The starting design is a 72-residue minibinder set against a dirigent protein from Linum tenue.

Target sequence: MALKNEKLTHLHFYYHNLLAGPNVTALPLNPKDFNHPAGLFGRLTMADNPLTLDPELNSTTVGRAQGLYGVASRTDATFMELFNFVFKADGEYRGSTVTVLGRNHILAAGIREMPVVGGTGVFGFARGKVHVKTHSFNTTTGNTVVKCDVYVFHY

Starting sequence: SEERKARRERRDSKFSQEITMEQIQEYLEDDLDELEEIEAVRQEILDSVAGGGELTEQELEQRVLARMFDPQ

Folding the sequences together gives this model.
């Protein structure tokens, strides 16, 4: 039995991590009075973050990023992130997922990337990478909008 | 350039598209000039506090985030 040739797909969307306001999507798991001497090191957050076509939250939704992230550096804003990108059941990918587990230093000098470690559905056996770029960051609340470009090999 | 900007706009107008490795390389090259801005802002902040105090890396990062990405 011959396997189909791999294809390479580019997915593009905006990810909304909302810690405050009327549409909270991310829940810090540490106590409210968390105050670590090294800043946010050790703070964990569970998230169910909408993915949209445009930077505006009310633009067309394409899926959700469901997972966990935290600051994993004692000295800078380096995050460890685990997310499933879950695409709409009534959309092109019918609930297929792409799984990302990686390191994200939000002010790195180079391209910020995290590996695709797998997927489901159309993205079964997937591998690849996601590039992320900050679109906006509210320094009072932590609310963040991130442009994501996923480059995924799949069948 | 205007060609690179137009290519980025076309890339960014769709949720999903099939691509080639050559197109990925072009997209990466298109993004490199945007990465230089972060380093420039970081250096401006460092220059503004030279000899006046110490910033931790986290404090520096917070100032960069505020300067570049907080629309306030």
């Amino acid at each position: 039995m011959a396997l189909k040739n791999e294809k390479l797909t580019h997915l593009h969307f905006y990810y909304h991590n909302l810690l405050a306001g009327p549409n909270v999507t991310a829940l810090p798991l540490n106590p409210k009075d968390f105050n670590h001497p090294a800043g946010l090191f050790g703070r964990l957050t569970m998230a169910d973050n909408p993915l949209t076509l445009d930077p505006e939250l009310n633009s067309t939704t394409v899926g959700r990023a469901q997972g966990l992230y935290g600051v994993a550096s004692r000295t800078d804003a380096t995050f460890m992130e685990l997310f499933n990108f879950v695409f709409k059941a009534d959309g092109e990918y019918r609930g297929s997922t792409v799984t990302v587990l990686g390191r994200n230093h939000i002010l790195a000098a180079g391209i910020r990337e995290m590996p695709v470690v797998g997927g489901t559905g159309v993205f079964g056996f997937a591998r690849g990478k996601v590039h992320v770029k900050t679109h906006s960051f509210n320094t009072t609340t932590g609310n963040t909008v991130v442009k994501c470009d996923v480059y995924v090999f799949h069948y | 350039s205007e060609e690179r900007k137009a290519r980025r706009e076309r890339r960014d107008s769709k949720f999903s598209q099939e691509i080639t490795m050559e197109q990925i390389q072009e997209y990466l090259e298109d993004d490199l000039d945007e990465l230089e801005e972060i380093e420039a802002v970081r250096q401006e902040i460092l220059d503004s506090v030279a000899g006046g105090g110490e910033l931790t890396e986290q404090e520096l990062e917070q100032r960069v985030l505020a300067r570049m990405f907080d629309p306030q």

All structures and binding outcomes here are computed predictions, not measurements. A short binder strand and its flanking loops pair with the target backbone from Leu8 to His12, placing binder Phe15 in a hydrophobic cluster. The binder's first helix lies beside target His12 and Lys147, its second crosses Tyr151 and Lys133, and its third reaches Leu107 and Phe137.

## Candidate 1: position 27

Tyrosine 27, which rests on target Tyr151 from the second helix, is mutated to asparagine. The predicted effect on binding, judged against the start, is an improvement. Asn27 hydrogen-bonds to Tyr151, suggesting that a small polar partner suits this spot better than a second ring. The mutation is carried forward.

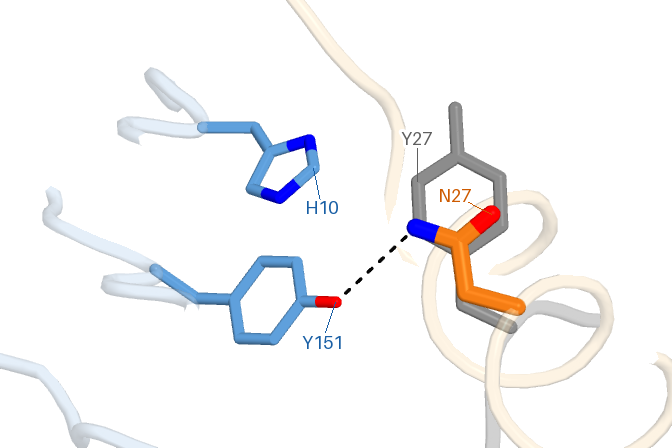
Tyrosine 27 (gray) to asparagine (orange), with target His10 and Tyr151 (blue). Dashes in these pictures mark polar contacts in a single prediction; the description keeps to bonds found in a majority of the models.

## Candidate 2: position 12

Aspartate 12, in the first helix, contacts target His12 and forms a salt bridge with Lys147. With serine here, the binder is expected to bind less tightly than the best design so far. Ser12 still touches His12, but losing the charge pair probably explains the cost.

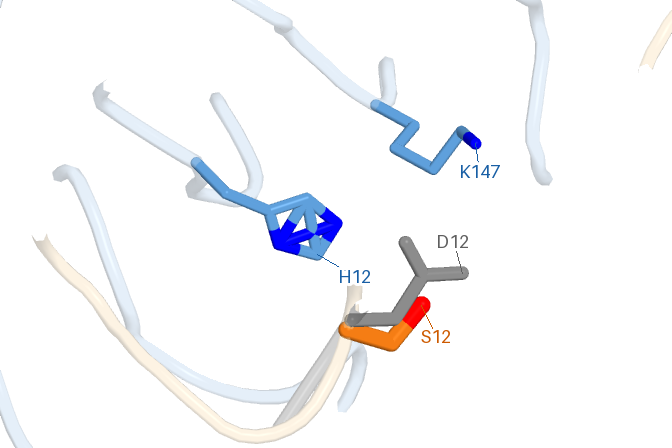
Aspartate 12 to serine, with target His12 and Lys147.

## Candidate 3: position 13

Serine 13, also in the first helix, only grazes target Leu53. Introducing isoleucine is predicted to lower binding sharply. Ile13 presses on target His12, while binder Arg11 leaves target His10. The bulky, branched side chain may disturb how this helix sits.

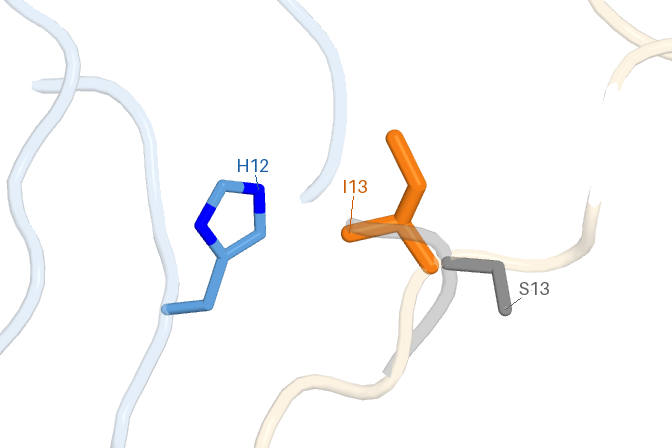
Serine 13 to isoleucine, with target His12.

## Candidate 4: position 38

Isoleucine 38, in the second helix, lies against target Ala109. The change to methionine seems to hurt modelled binding badly. Met38 finds no stable partner, the binder shifts, and its Leu65 loses target Leu107 and Phe137. A compact side chain may seat the helix better than a long, flexible one.

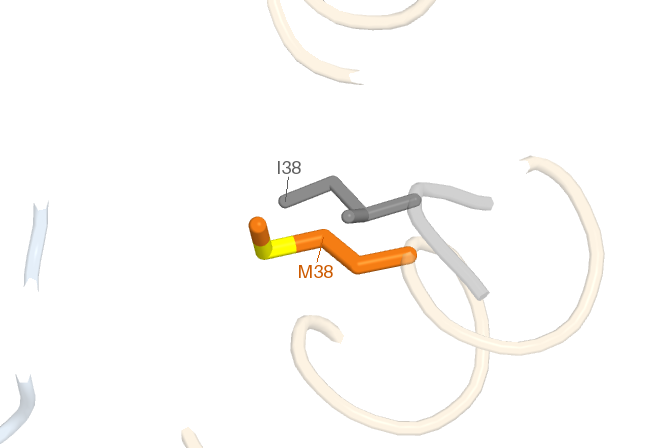
Isoleucine 38 to methionine, with the old binder overlaid on the new pose and no target residue near enough to draw.

## Candidate 5: position 28

Leucine 28, which touches target His131 from the second helix, is mutated to threonine. As a result, predicted affinity is lost. Thr28 reaches both His131 and Ile111 on the target, but the binder moves and its Asp31 switches its salt bridge from target Lys133 to Lys147. That rearrangement may outweigh the added contact.

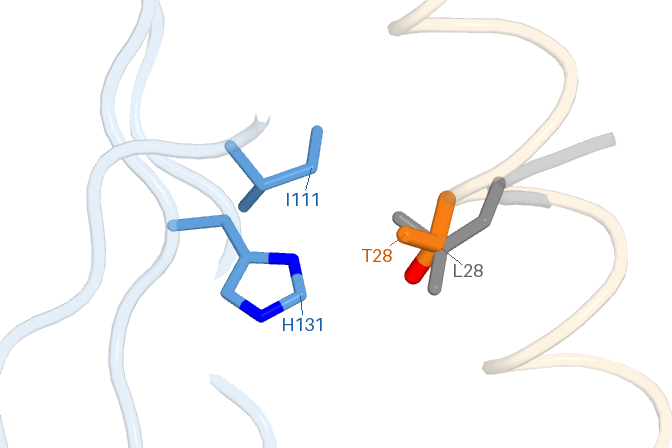
Leucine 28 to threonine, with target Ile111 and His131.

## Candidate 6: position 69

Phenylalanine 69, in the third helix, meets target Thr134 and Ser136 and pairs with the Phe137 backbone. The computed effect of mutating it to isoleucine is a reduction in binding. Ile69 touches target His135, Ser136 and Phe137 but lacks the backbone hydrogen bond, a plausible source of the loss.

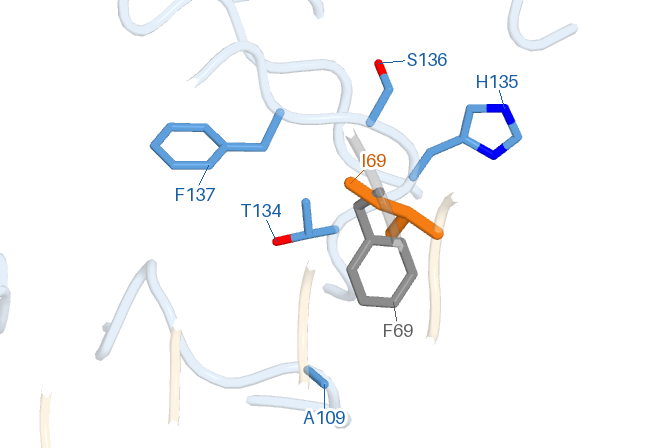
Phenylalanine 69 to isoleucine, with target Ala109 and Thr134 through Phe137.

## Candidate 7: positions 15, 38 and 69

This candidate combines phenylalanine 15 to tyrosine, isoleucine 38 to methionine and phenylalanine 69 to threonine. Phe15 nestles among target Leu11, Phe13, Val62, Phe87 and Tyr93, and the other two sit as described above. With these mutations, the binder is expected to bind far less tightly.

Tyr15 gains target Leu53 but loses Leu11 and Phe87, perhaps because its hydroxyl suits the nonpolar cluster poorly. Met38 and Thr69 make little or no contact. Met38 is already damaging alone, so the other mutations' shares are unknown.

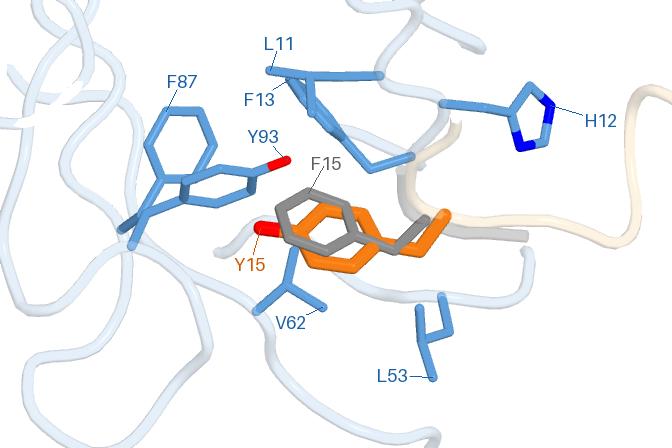
Phenylalanine 15 to tyrosine, with target Leu11, His12, Phe13, Leu53, Val62, Phe87 and Tyr93.

## Candidate 8: position 67

Arginine 67, in the third helix, has no lasting contact with the target. Introducing leucine is predicted to raise binding. Leu67 settles on target Phe137 and Thr139, and the binder repositions, bringing its Glu34 to target Lys147 and its Ile38 to target Ile111 and Lys133. Covering the aromatic ring with a nonpolar side chain likely favors this arrangement. Leu67 joins Asn27 in the best design so far.

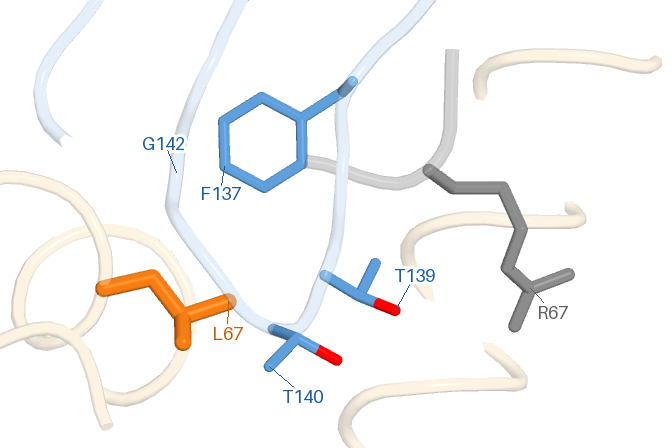
Arginine 67 to leucine, with the old binder overlaid on the new pose beside target Phe137, Thr139, Thr140 and Gly142.

## Candidate 9: position 61

Glutamate 61, in the third helix, touches target Asp76 and Leu107 and hydrogen-bonds to His105 and the Ala77 backbone. The change to glycine seems to do little to predicted binding. Gly61 scarcely reaches the target, suggesting that those bonds bring little net benefit. Glutamate stays.

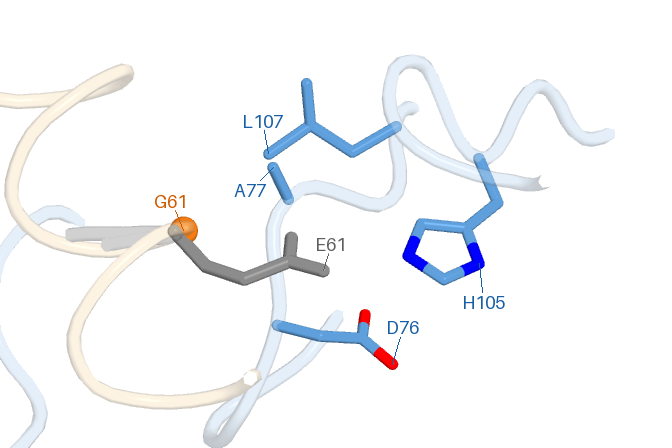
Glutamate 61 to glycine, with target Asp76, Ala77, His105 and Leu107.

## Candidate 10: position 61

The same glutamate 61 is mutated to asparagine. Computed affinity is neither clearly gained nor lost. Asn61 lies against target Asp76 and Ala77 without the hydrogen bonds, again implying that they are dispensable. The mutation is not kept.

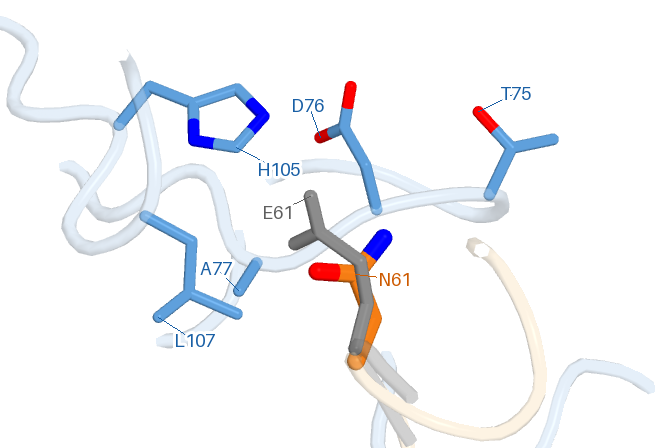
Glutamate 61 to asparagine, with target Thr75, Asp76, Ala77, His105 and Leu107.

## Candidate 11: position 24

Isoleucine 24, in the second helix, contacts target Leu8 and Tyr151. The modelled effect of mutating it to leucine is about neutral. Leu24 keeps both partners, so either isomer appears to fit. The best design so far is unchanged.

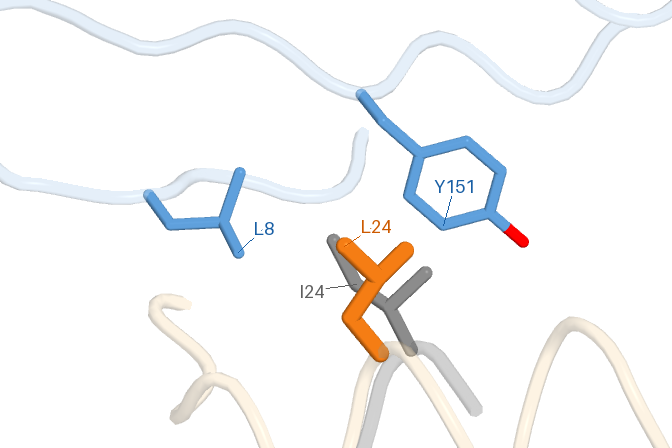
Isoleucine 24 to leucine, with target Leu8 and Tyr151.

## Candidate 12: position 45

Isoleucine 45, further along that helix, leans on target Phe137. With leucine here, the binder is expected to bind about as tightly. Leu45 covers the same ring, probably an equivalent hydrophobic contact, and is not carried forward.

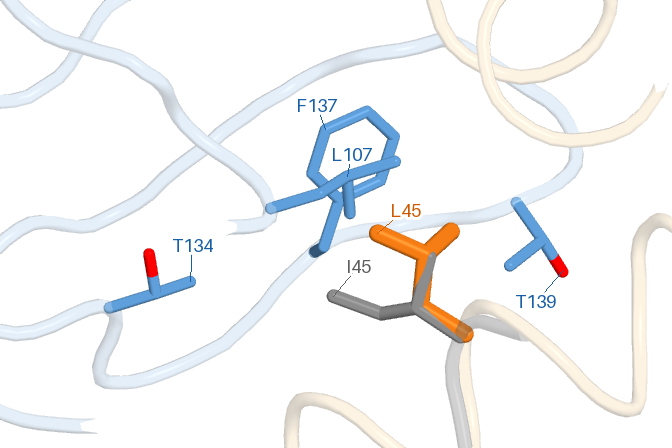
Isoleucine 45 to leucine, with target Leu107, Thr134, Phe137 and Thr139.

## Candidate 13: positions 12, 14 and 61

The mutations are aspartate 12 to glutamine, lysine 14 to leucine and glutamate 61 to tryptophan. Asp12 pairs with target Lys147, the loop residue Lys14 brushes target His12 and Leu53, and Glu61 bonds to target Ala77 and His105. Introducing all three is predicted to lower binding.

Gln12 replaces the salt bridge with a hydrogen bond, Leu14 remains peripheral, and Trp61 keeps its neighbors without hydrogen-bonding to them. The lost charge pair echoes Ser12, though no single mutation can be blamed.

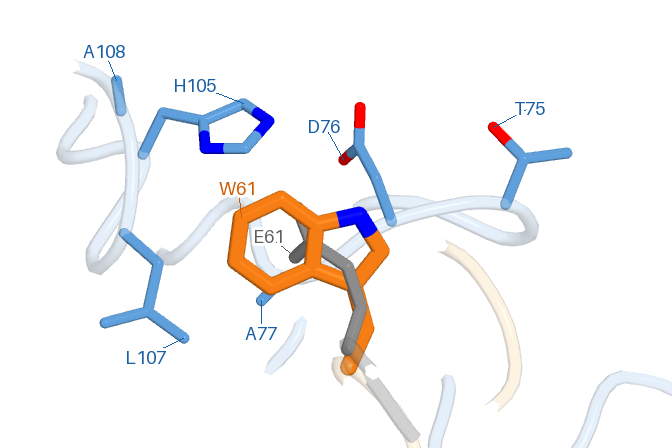
Glutamate 61 to tryptophan, with target Thr75, Asp76, Ala77, His105, Leu107 and Ala108.

## Candidate 14: positions 12, 24 and 46

This candidate combines aspartate 12 to glutamate, isoleucine 24 to leucine and leucine 46 to phenylalanine. Asp12 meets target His12 and Lys147, Ile24 meets target Leu8 and Tyr151, and Leu46, in the second helix, meets target Leu107. The combination seems to help predicted binding.

Glu12 keeps the salt bridge and also lies against Lys147, while Leu24 and Phe46 retain their partners. Because Leu24 alone is neutral, the longer acid or the larger ring may be responsible, but neither is tested separately. All three are carried forward.

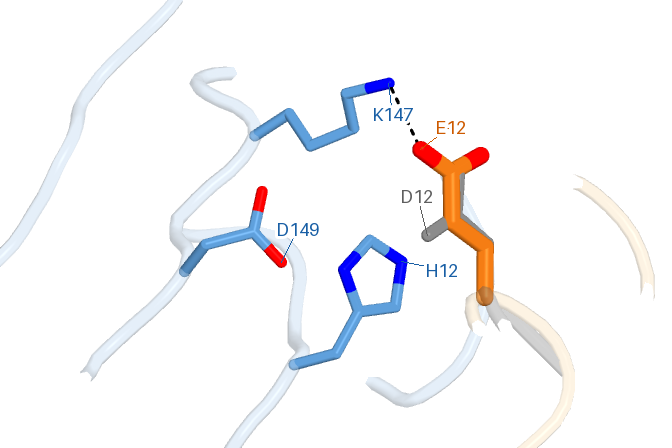
Aspartate 12 to glutamate, with target His12, Lys147 and Asp149.

## Candidate 15: position 70

Aspartate 70, in the binder's tail, forms a salt bridge with target Arg43. With its mutation to threonine, modelled affinity is essentially neither gained nor lost. Thr70 has no consistent contact, so the bridge may contribute little from a flexible terminus. Aspartate stays.

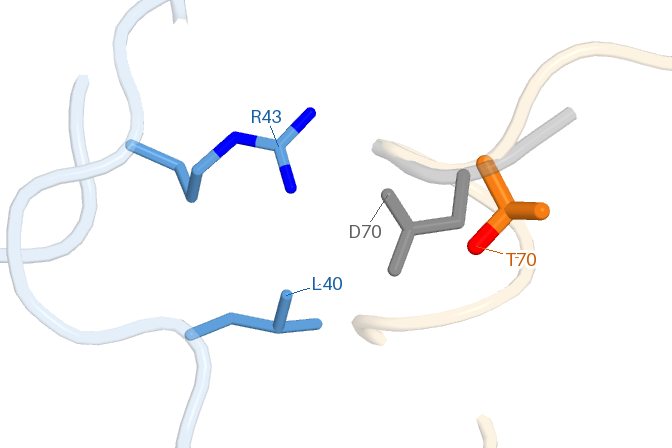
Aspartate 70 to threonine, with target Leu40 and Arg43.

## Candidate 16: position 58

Glutamine 58, in the third helix, skims target Thr75. The predicted effect of mutating it to histidine is about neutral. His58 hydrogen-bonds to the Thr75 backbone, a gain perhaps offset as binder Glu61 loses its packing against target His105. The mutation is not kept.

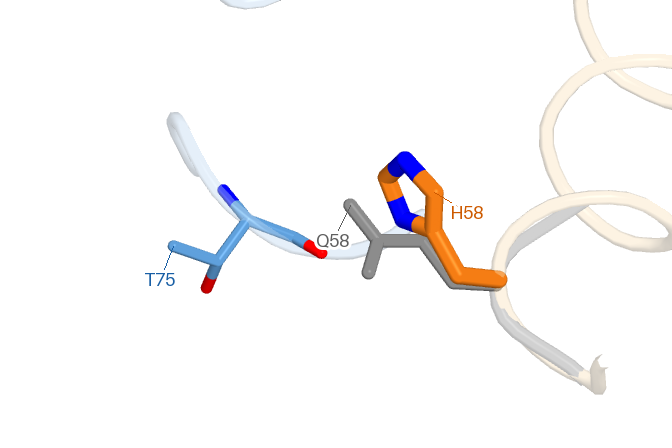
Glutamine 58 to histidine, with target Thr75.

## Overall design and target preferences

Candidate 14 is the best overall, carrying Glu12, Leu24, Asn27, Phe46 and Leu67. It is predicted to bind far better than the start, with a confidently modelled interface.

Final sequence: SEERKARRERRESKFSQEITMEQLQENLEDDLDELEEIEAVRQEIFDSVAGGGELTEQELEQRVLALMFDPQ

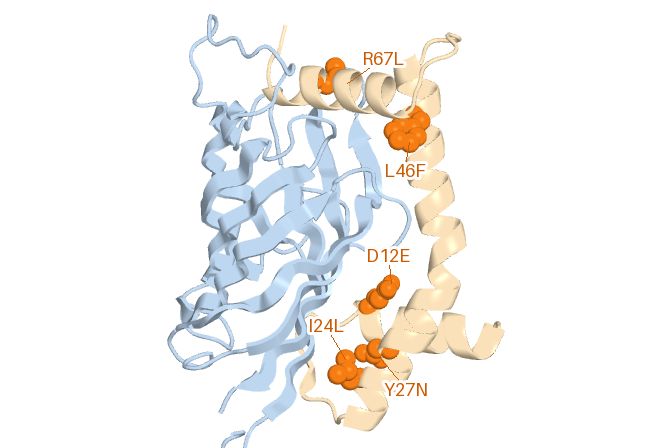
The final complex, with the target pale blue, the binder pale orange and side chains that differ from the start as orange spheres.

The predictions favor a binder that pairs with the target's Leu8 to His12 strand and sets Phe15 in the adjoining hydrophobic cluster. They favor an acid at binder position 12 facing target Lys147, and asparagine over tyrosine at 27 beside target Tyr151. Nonpolar side chains carry much of the rest: position 24 on target Leu8, Ile38 on target Ile111, position 46 on target Leu107, and positions 45 and 67 on target Phe137. Either leucine or isoleucine serves at 24 and 45.

The polar contacts at binder positions 58, 61 and 70 appear to matter little. The changes to avoid, at least in the poses where they are modelled, are removing the charge at 12 and placing isoleucine at 13, threonine at 28, methionine at 38 or isoleucine at 69.